# Mutating a minibinder against bacterial elongation factor P

Target, bacterial elongation factor P: MELSDLKKIGLIIKLDNKPFQILEFSHERTAQRQATVKTKLKNLITGQVLEKTFSSSDKIEEAEIKKEKTSFLYQKGDEYYFLNQENFEQFPLKKEILKEKTNFLKEGLESVILFFENQPLDLELPKKVDLKVISAPPAVRGDSANVPTKIVTLETGLELKAPIFIKTGDLVRVNTETGEYVERVLK

Starting binder: DESPATKFLKSLLRMLKKHGIIDRRKARRIMRKTRRILRKNPHARGKELKRVMKKLLKIVLKVMRQ

This is the structural model for those sequences.
């Protein structure tokens, strides 16, 4: 690919056989009029960020990224089983790959798996997920401390701050990027 | 003499029941909601089969999430 192709935030390139995502770029010129592109790159395997400057003499390869729709089925130990909606095959992802995203995995949740050269790279969750409250402390009347929020526990085990009017059995909408309460889902 | 779509659905429901994801009531509900799709597509193959299986899956997921 050409140097000008690097002028795209979010583009994923292959560098040292690893997928790097462009976070920032700037077009630069040397005193010799050679065009260069300075980039800020995120290693999508490690999460590390580095800076690299490319010139027209650099051979730049776009990373092979495949996105496939999946549905979460169930957990078994530290493995979380999904159904690939394109080929209808089940596959596991380990908790080590999913990390805190397991806090949003309820049965049937639709998501997108990203592969780098057939290796699972990441799971893209919906921005918002509706989860059932399984534990909420009661609102205490007459308490001199007026606290507008309390910690509730959701069906996935996630604990978060929610308004005091939230009670066990409520369905709440959660931001999967921040882990924070958004609203009560009325039904 | 079951179609591939019917075999897929029954296999999926059996697995979901085995792991406690759906109960017998939900499994019956899914079978009722999918009956017409299966009847209309008894010989689906290739791309048509894939389309049918996606329709079945949408119903399964919707009932699972209830």
């Amino acid at each position: 690919m050409e140097l000008s192709d690097l002028k795209k935030i979010g583009l994923i390139i292959k560098l040292d056989n690893k997928p790097f995502q462009i976070l920032e770029f700037s077009h630069e010129r040397t005193a010799q009029r050679q065009a260069t592109v300075k980039t800020k790159l995120k290693n999508l395997i490690t999460g590390q960020v580095l800076e690299k400057t490319f010139s027209s003499s650099d051979k730049i390869e776009e990373a092979e990224i495949k996105k496939e729709k999946t549905s979460f089925l169930y957990q078994k130990g530290d493995e979380y089983y999904f159904l690939n909606q394109e080929n209808f095959e089940q596959f596991p992802l380990k908790k080590e790959i999913l990390k805190e995203k397991t806090n949003f995995l309820k049965e049937g949740l639709e998501s997108v798996i990203l592969f780098f050269e057939n290796q699972p790279l990441d799971l893209e969750l919906p921005k918002k997920v509706d989860l059932k409250v399984i534990s909420a402390p009661p609102a205490v009347r007459g308490d001199s401390a007026n606290v507008p929020t309390k910690i509730v526990t959701l069906e996935t085990g996630l604990e978060l701050k929610a308004p005091i009017f939230i009670k066990t059995g409520d369905l709440v909408r959660v931001n999967t990027e921040t882990g924070e309460y958004v609203e009560r889902v009325l039904k | 003499d079951e179609s591939p779509a019917t075999k897929f659905l029954k296999s999926l429901l059996r697995m979901l029941k085995k792991h406690g994801i759906i109960d017998r009531r939900k499994a019956r509900r899914i079978m009722r909601k999918t009956r017409r799709i299966l009847r209309k597509n008894p010989h689906a193959r290739g791309k048509e089969l894939k389309r049918v299986m996606k329709k079945l899956l949408k119903i399964v997921l919707k009932v699972m999430r209830q």

All structures and outcomes here are computer predictions, and none has been measured in a lab.

## Trial 1: L16F

Binder Leu16, in helix 1, only grazes target Leu73. Is the L16F variant worth pursuing for binding?

Result: No, it is predicted to bind worse, and the starting design remains the current lead. Phe16 rests against target Leu73, but binder Leu61 loses contact with target Gly108. The larger ring may disturb the fit nearby.

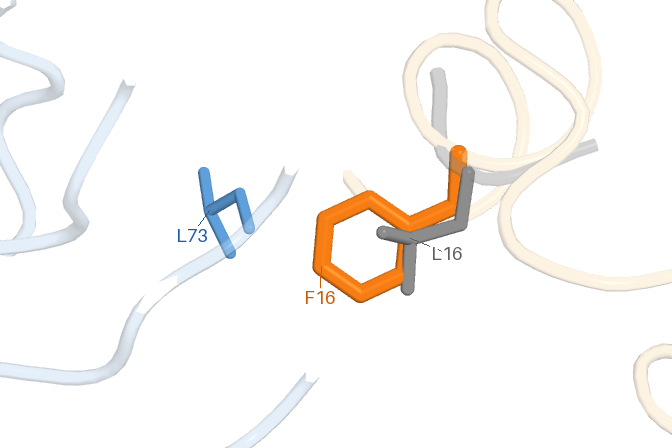
L16F beside target Leu73, with the old side chain in gray, the new one in orange and the target in blue. These views use one predicted model apiece and draw its polar contacts as dashes; the description keeps to bonds found in a majority of the models.

## Trial 2: H19N

Binder His19, in helix 1, lies against target Tyr74. Should I expect H19N to boost binding?

Result: No, expect little change, and the mutation is not kept. Asn19 also meets Tyr74, suggesting that this contact does not require the histidine ring.

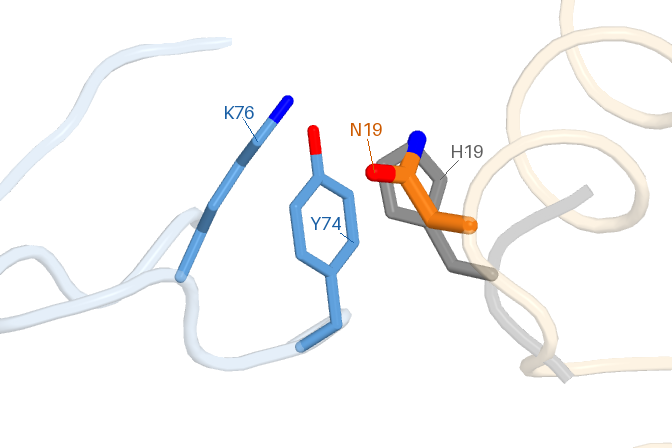
H19N with target Tyr74 and Lys76.

## Trial 3: M64R

Binder Met64, in helix 3, contacts target Glu107. Does M64R make this binder stickier?

Result: No, it is modelled as about equally sticky, so Met64 stays. Arg64 forms a salt bridge with Glu107 and a hydrogen bond to the backbone of target Leu73. The binder shifts, gaining contacts through its Leu16 and His19 while losing others through Met15, Leu57 and Leu61. These changes may cancel out.

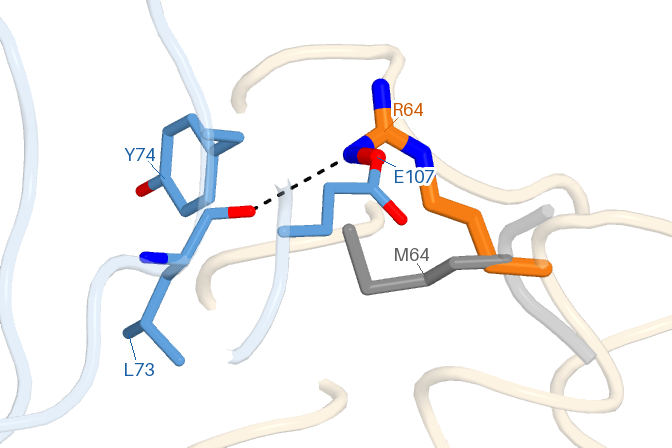
M64R with target Leu73, Tyr74 and Glu107, the old binder overlaid on the new pose.

## Trial 4: R65I

Binder Arg65, near the end of helix 3, only brushes target Glu107 and Gly108. Would R65I tighten or loosen the grip?

Result: Neither, by prediction, and the current lead stands. Ile65 is just as marginal a contact, which may explain the indifference. Binder Leu61 slips off target Gly108 without an evident cost.

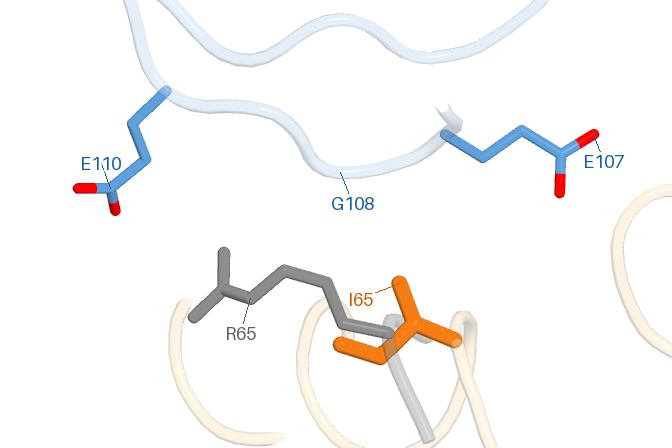
R65I with target Glu107, Gly108 and Glu110.

## Trial 5: P4R+H19D

In the binder's helix 1, Pro4 has no lasting target contact, while His19 lies against target Tyr74. Is P4R+H19D worth pursuing for binding?

Result: Yes, it is predicted to bind better and becomes the current lead. Asp19 hydrogen-bonds to target Tyr74 and forms a salt bridge with target Lys76. Binder Leu16 also reaches Tyr74, and binder Leu61 reaches target Glu107. Since Arg4 makes no stable contact and neutral Asn19 brought no gain, the negative charge is a plausible cause, but neither mutation is tested alone.

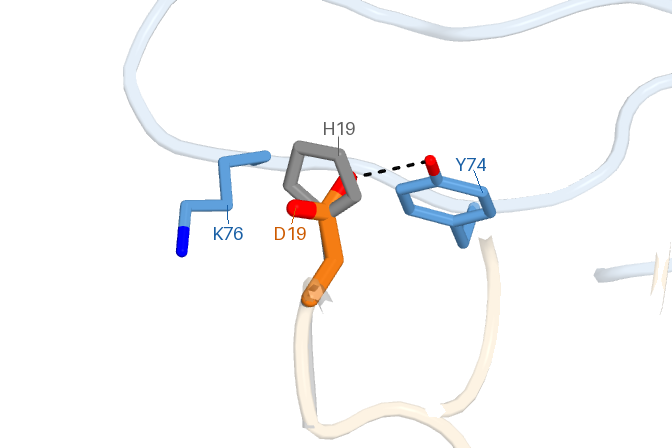
H19D with target Tyr74 and Lys76, the old binder overlaid on the new pose.

## Trial 6: L16W+M64N

Binder Leu16 now sits against target Tyr74, and binder Met64 lightly touches target Leu73 and Glu107. Should I expect L16W+M64N to boost binding?

Result: No, expect a steep decline, and both are dropped. Trp16 contacts Leu73 and Tyr74, while Asn64 hardly reaches Glu107. Binder Met15 loses target Tyr74, and binder Leu61 loses target Gly108. Bulk at position 16 may again upset the fit, though the shorter, polar Asn64 could matter as much or more.

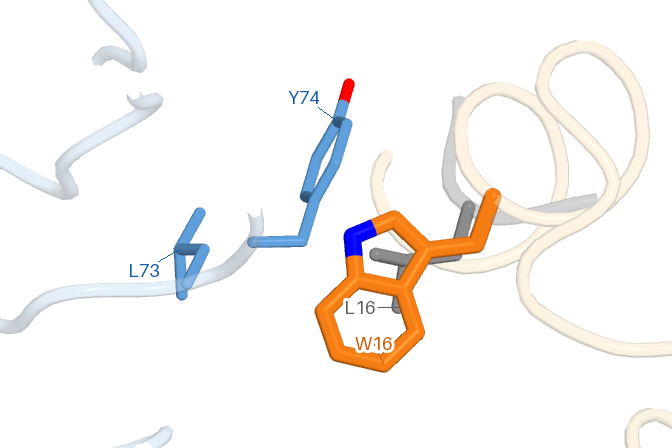
L16W with target Leu73 and Tyr74.

## Trial 7: L61F

Binder Leu61, in helix 3, rests on target Glu107 and Gly108. Does L61F make this binder stickier?

Result: Yes, it is predicted to be stickier, and L61F joins P4R+H19D in the current lead. Phe61 keeps both contacts and adds target Ser71 and Leu73, while binder Leu12 also settles against Leu73. The broad, flat ring probably covers these strand residues more fully than leucine does.

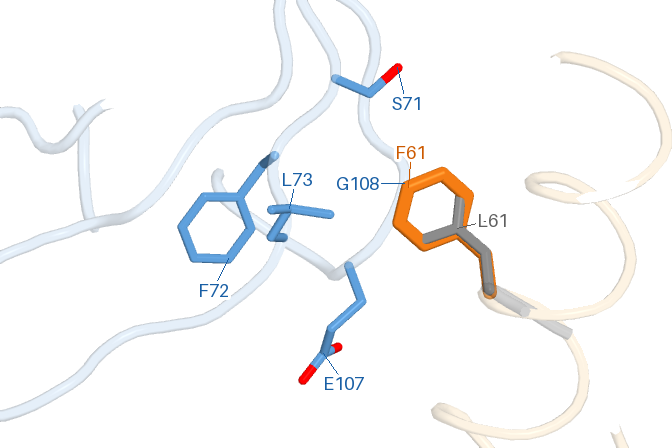
L61F with target Ser71, Phe72, Leu73, Glu107 and Gly108.

## Trial 8: M15Y+F61L

Binder Met15, in helix 1, touches target Tyr74 and Gln90, and binder Phe61 spans target Ser71, Leu73, Glu107 and Gly108. Would M15Y+F61L tighten or loosen the grip?

Result: Loosen it, the prediction says, so the pair is discarded. Tyr15 keeps only Gln90, Leu61 keeps only Gly108, and binder Leu12 parts from target Leu73. Undoing L61F could account for the decline, leaving the tyrosine's own effect unknown.

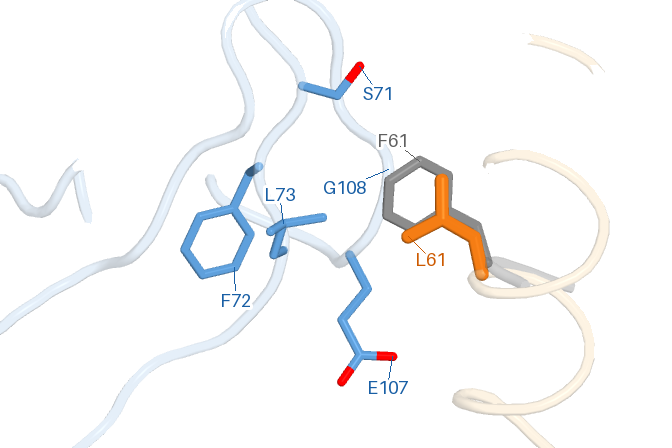
F61L with target Ser71, Phe72, Leu73, Glu107 and Gly108.

## Trial 9: R65E

In the current lead, binder Arg65 forms salt bridges with target Glu107 and Glu155, while lying against the like-charged target Lys106. Is R65E worth pursuing for binding?

Result: No, computed binding is worse, and Arg65 stays. Glu65 finds no lasting contact. Reversing the charge removes the salt bridges and probably brings repulsion from the target's glutamates. The harmless R65I swap was made in a design where Arg65 was hardly engaged, so there was presumably less to lose.

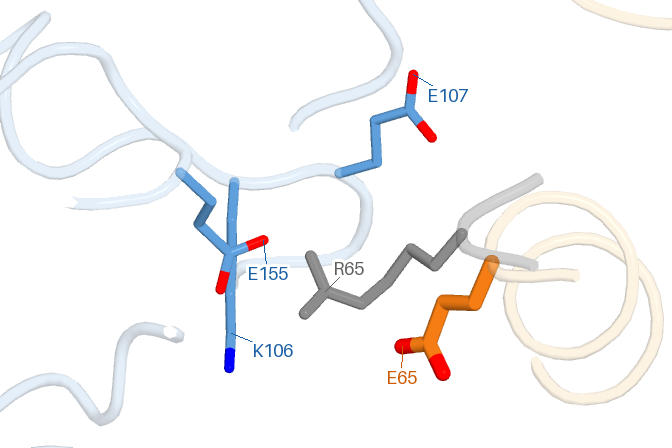
R65E with target Lys106, Glu107 and Glu155.

## Trial 10: M64T

Binder Met64 leans on target Glu107. Should I expect M64T to boost binding?

Result: No, expect a large decline, so Met64 is retained. Thr64 scarcely reaches Glu107. Length may be what counts, since arginine was tolerated and short asparagine was part of another steep loss. One weakened contact hardly explains so large an effect, and threonine's poor fit to helices may contribute.

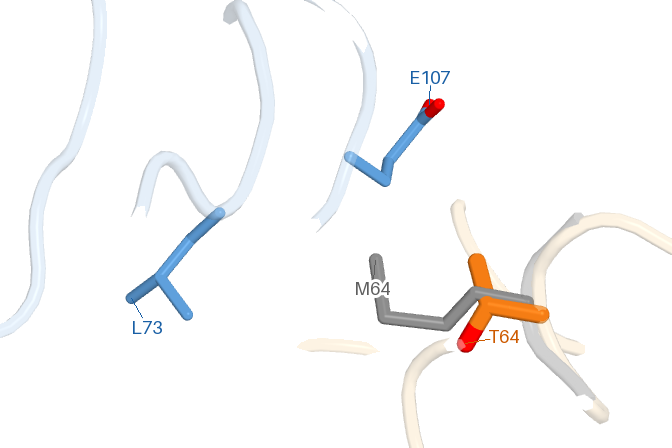
M64T with target Leu73 and Glu107.

## Trial 11: L12E

Binder Leu12, in helix 1, nestles against target Leu73. Does L12E make this binder stickier?

Result: No, it is modelled as less sticky and is set aside. Glu12 trades Leu73 for a hydrogen bond to target Gln90. Binder Phe8 loses target Leu83, and binder Met15 loses target Tyr74. The new bond probably cannot repay the cost of putting a charge in a hydrophobic patch.

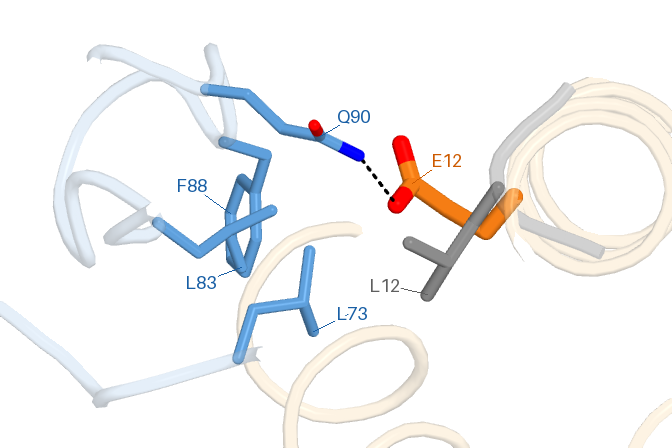
L12E with target Leu73, Leu83, Phe88 and Gln90.

## Trial 12: F8R+L16I

In the binder's helix 1, Phe8 contacts target Leu83 and Phe88, and Leu16 contacts target Tyr74. Would F8R+L16I tighten or loosen the grip?

Result: The predicted grip loosens, and neither mutation is kept. Arg8 retains Phe88 and hydrogen-bonds to the backbone of target Asn87, but gives up Leu83. Ile16 still meets Tyr74. Either the charge beside hydrophobic residues or isoleucine's branching near the helix backbone could be responsible.

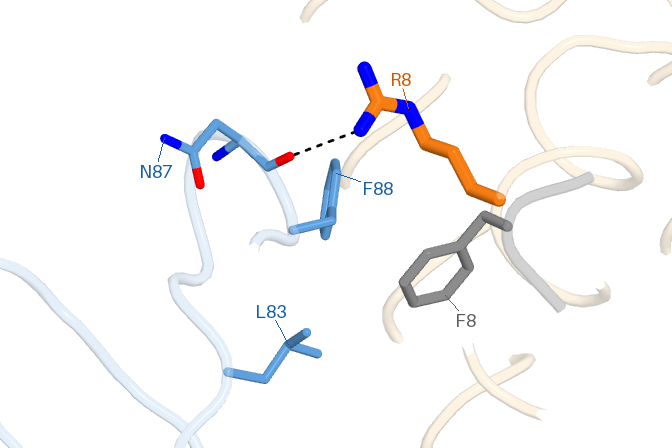
F8R with target Leu83, Asn87 and Phe88.

## Trial 13: F8V+F61V

Binder Phe8 lies on target Leu83 and Phe88, and binder Phe61 covers target Ser71, Leu73, Glu107 and Gly108. Is F8V+F61V worth pursuing?

Result: Not for binding, which is predicted to be about unchanged, so the current lead stands. Val8 keeps Phe88, and Val61 keeps Glu107 and Gly108. The contacts do not explain why losing the rest costs so little. At least in this combination, neither ring appears essential.

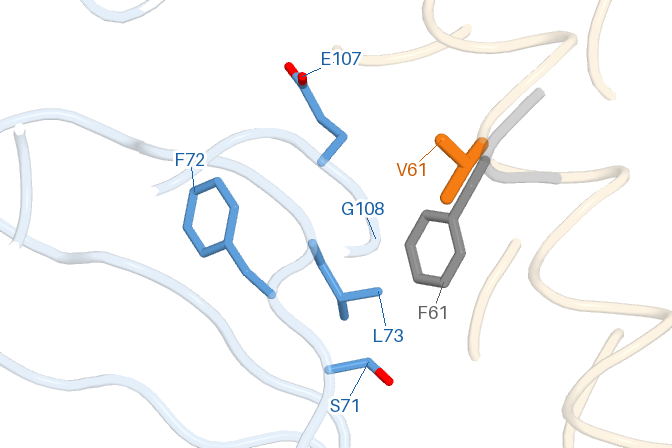
F61V with target Ser71, Phe72, Leu73, Glu107 and Gly108.

## Trial 14: L12G

Binder Leu12 makes a hydrophobic contact with target Leu73. Should I expect L12G to boost binding?

Result: No, expect a sharp fall, and Leu12 stays. Gly12 merely grazes target Gln90. Binder Phe8, Met15 and Arg65 lose their packing against target Leu83, Tyr74 and Glu107, respectively. As with L12E, removing the leucine seems to unsettle its neighbours, and glycine may also leave a gap and weaken the helix.

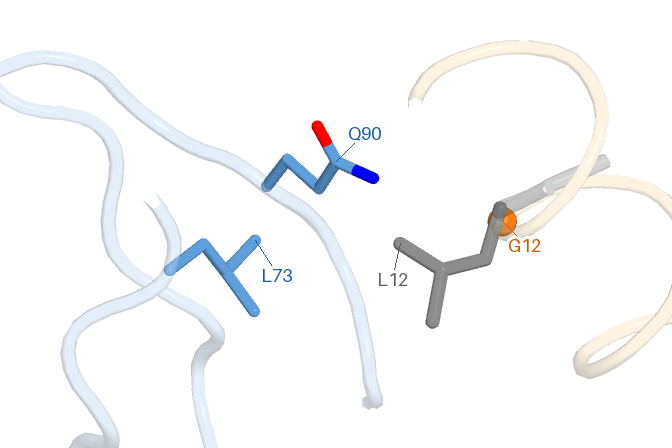
L12G with target Leu73 and Gln90.

## Trial 15: F61S

The ring of binder Phe61 stretches across target Ser71, Leu73, Glu107 and Gly108. Does F61S make this binder stickier?

Result: No, it is predicted to be less sticky, so Phe61 remains. Ser61 holds only Glu107, although binder Leu57 picks up target Ser71. Small, polar serine probably lacks the hydrophobic surface that phenylalanine, or even valine, offers.

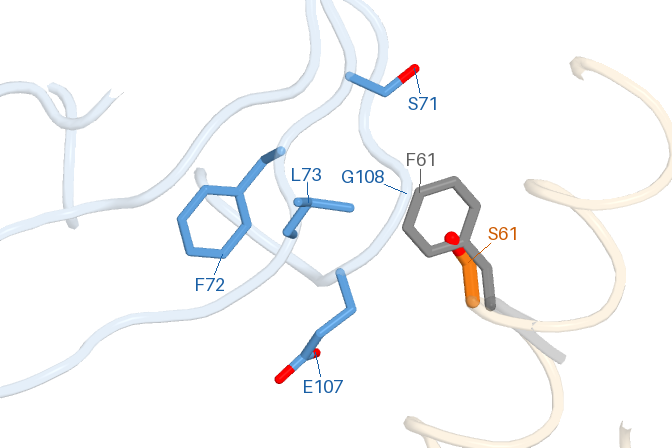
F61S with target Ser71, Phe72, Leu73, Glu107 and Gly108.

## Trial 16: K50R+F61L

Binder Lys50, in helix 3, forms a salt bridge with target Glu86 and touches target Phe88. Binder Phe61 sits on target Ser71, Leu73, Glu107 and Gly108. Would K50R+F61L tighten or loosen the grip?

Result: It is expected to loosen it, and the pair is dropped. Arg50 keeps Phe88 but loses the salt bridge, and Leu61 keeps only Gly108. Binder Leu12 comes off target Leu73, and binder Arg65 no longer lies against target Glu107. The return to leucine may be enough to explain the decline, so the share due to K50R is uncertain.

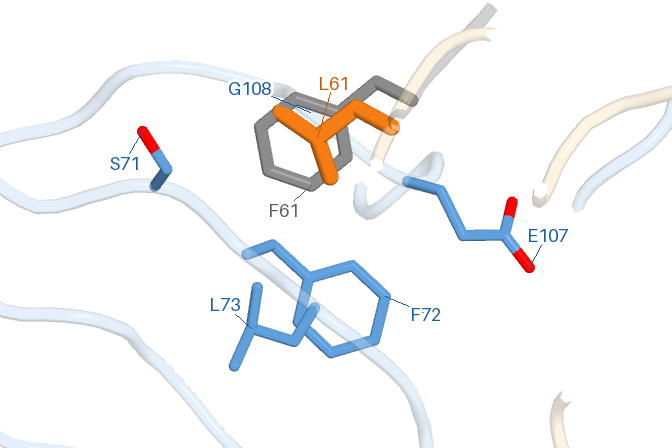
F61L with target Ser71, Phe72, Leu73, Glu107 and Gly108.

## The final design: P4R+H19D+L61F

The best design overall carries P4R+H19D+L61F. It is predicted to bind far better than the starting binder, and its interface is modelled with confidence.

Final binder: DESRATKFLKSLLRMLKKDGIIDRRKARRIMRKTRRILRKNPHARGKELKRVMKKLLKIVFKVMRQ

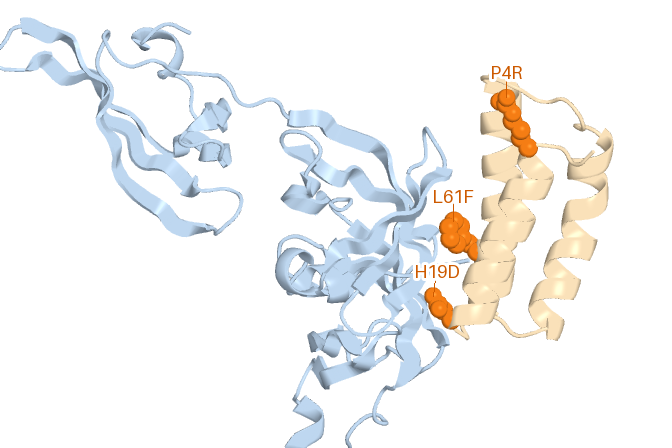
The whole final complex, with the target in pale blue, the binder in pale orange and the side chains changed by P4R+H19D+L61F as orange spheres.

## What does this target want from a binder?

The predictions favor hydrophobic cover for the target's strand residues Leu73, Tyr74, Leu83 and Phe88, supplied by binder Phe8, Leu12, Met15, Leu16, Ile21, Met53, Leu57 and Phe61. Leucine suits binder positions 12 and 16. At position 61, phenylalanine does better than leucine or serine, although valine is tolerated alongside F8V. Position 64 appears to need a long side chain, such as methionine or arginine, that reaches target Glu107.

Around that patch, the predictions favor complementary charges: binder Asp19 by target Lys76 and Tyr74, binder Arg65 by target Glu107 and Glu155, and binder Lys50 by target Glu86. Of these, only the role of Arg65 is probed by a single mutation.

They argue against glycine or glutamate at binder position 12, large aromatic rings at 16, serine at 61, short polar residues at 64 and a negative charge at 65. They also suggest weighing any new hydrogen bond or salt bridge against the hydrophobic packing it displaces.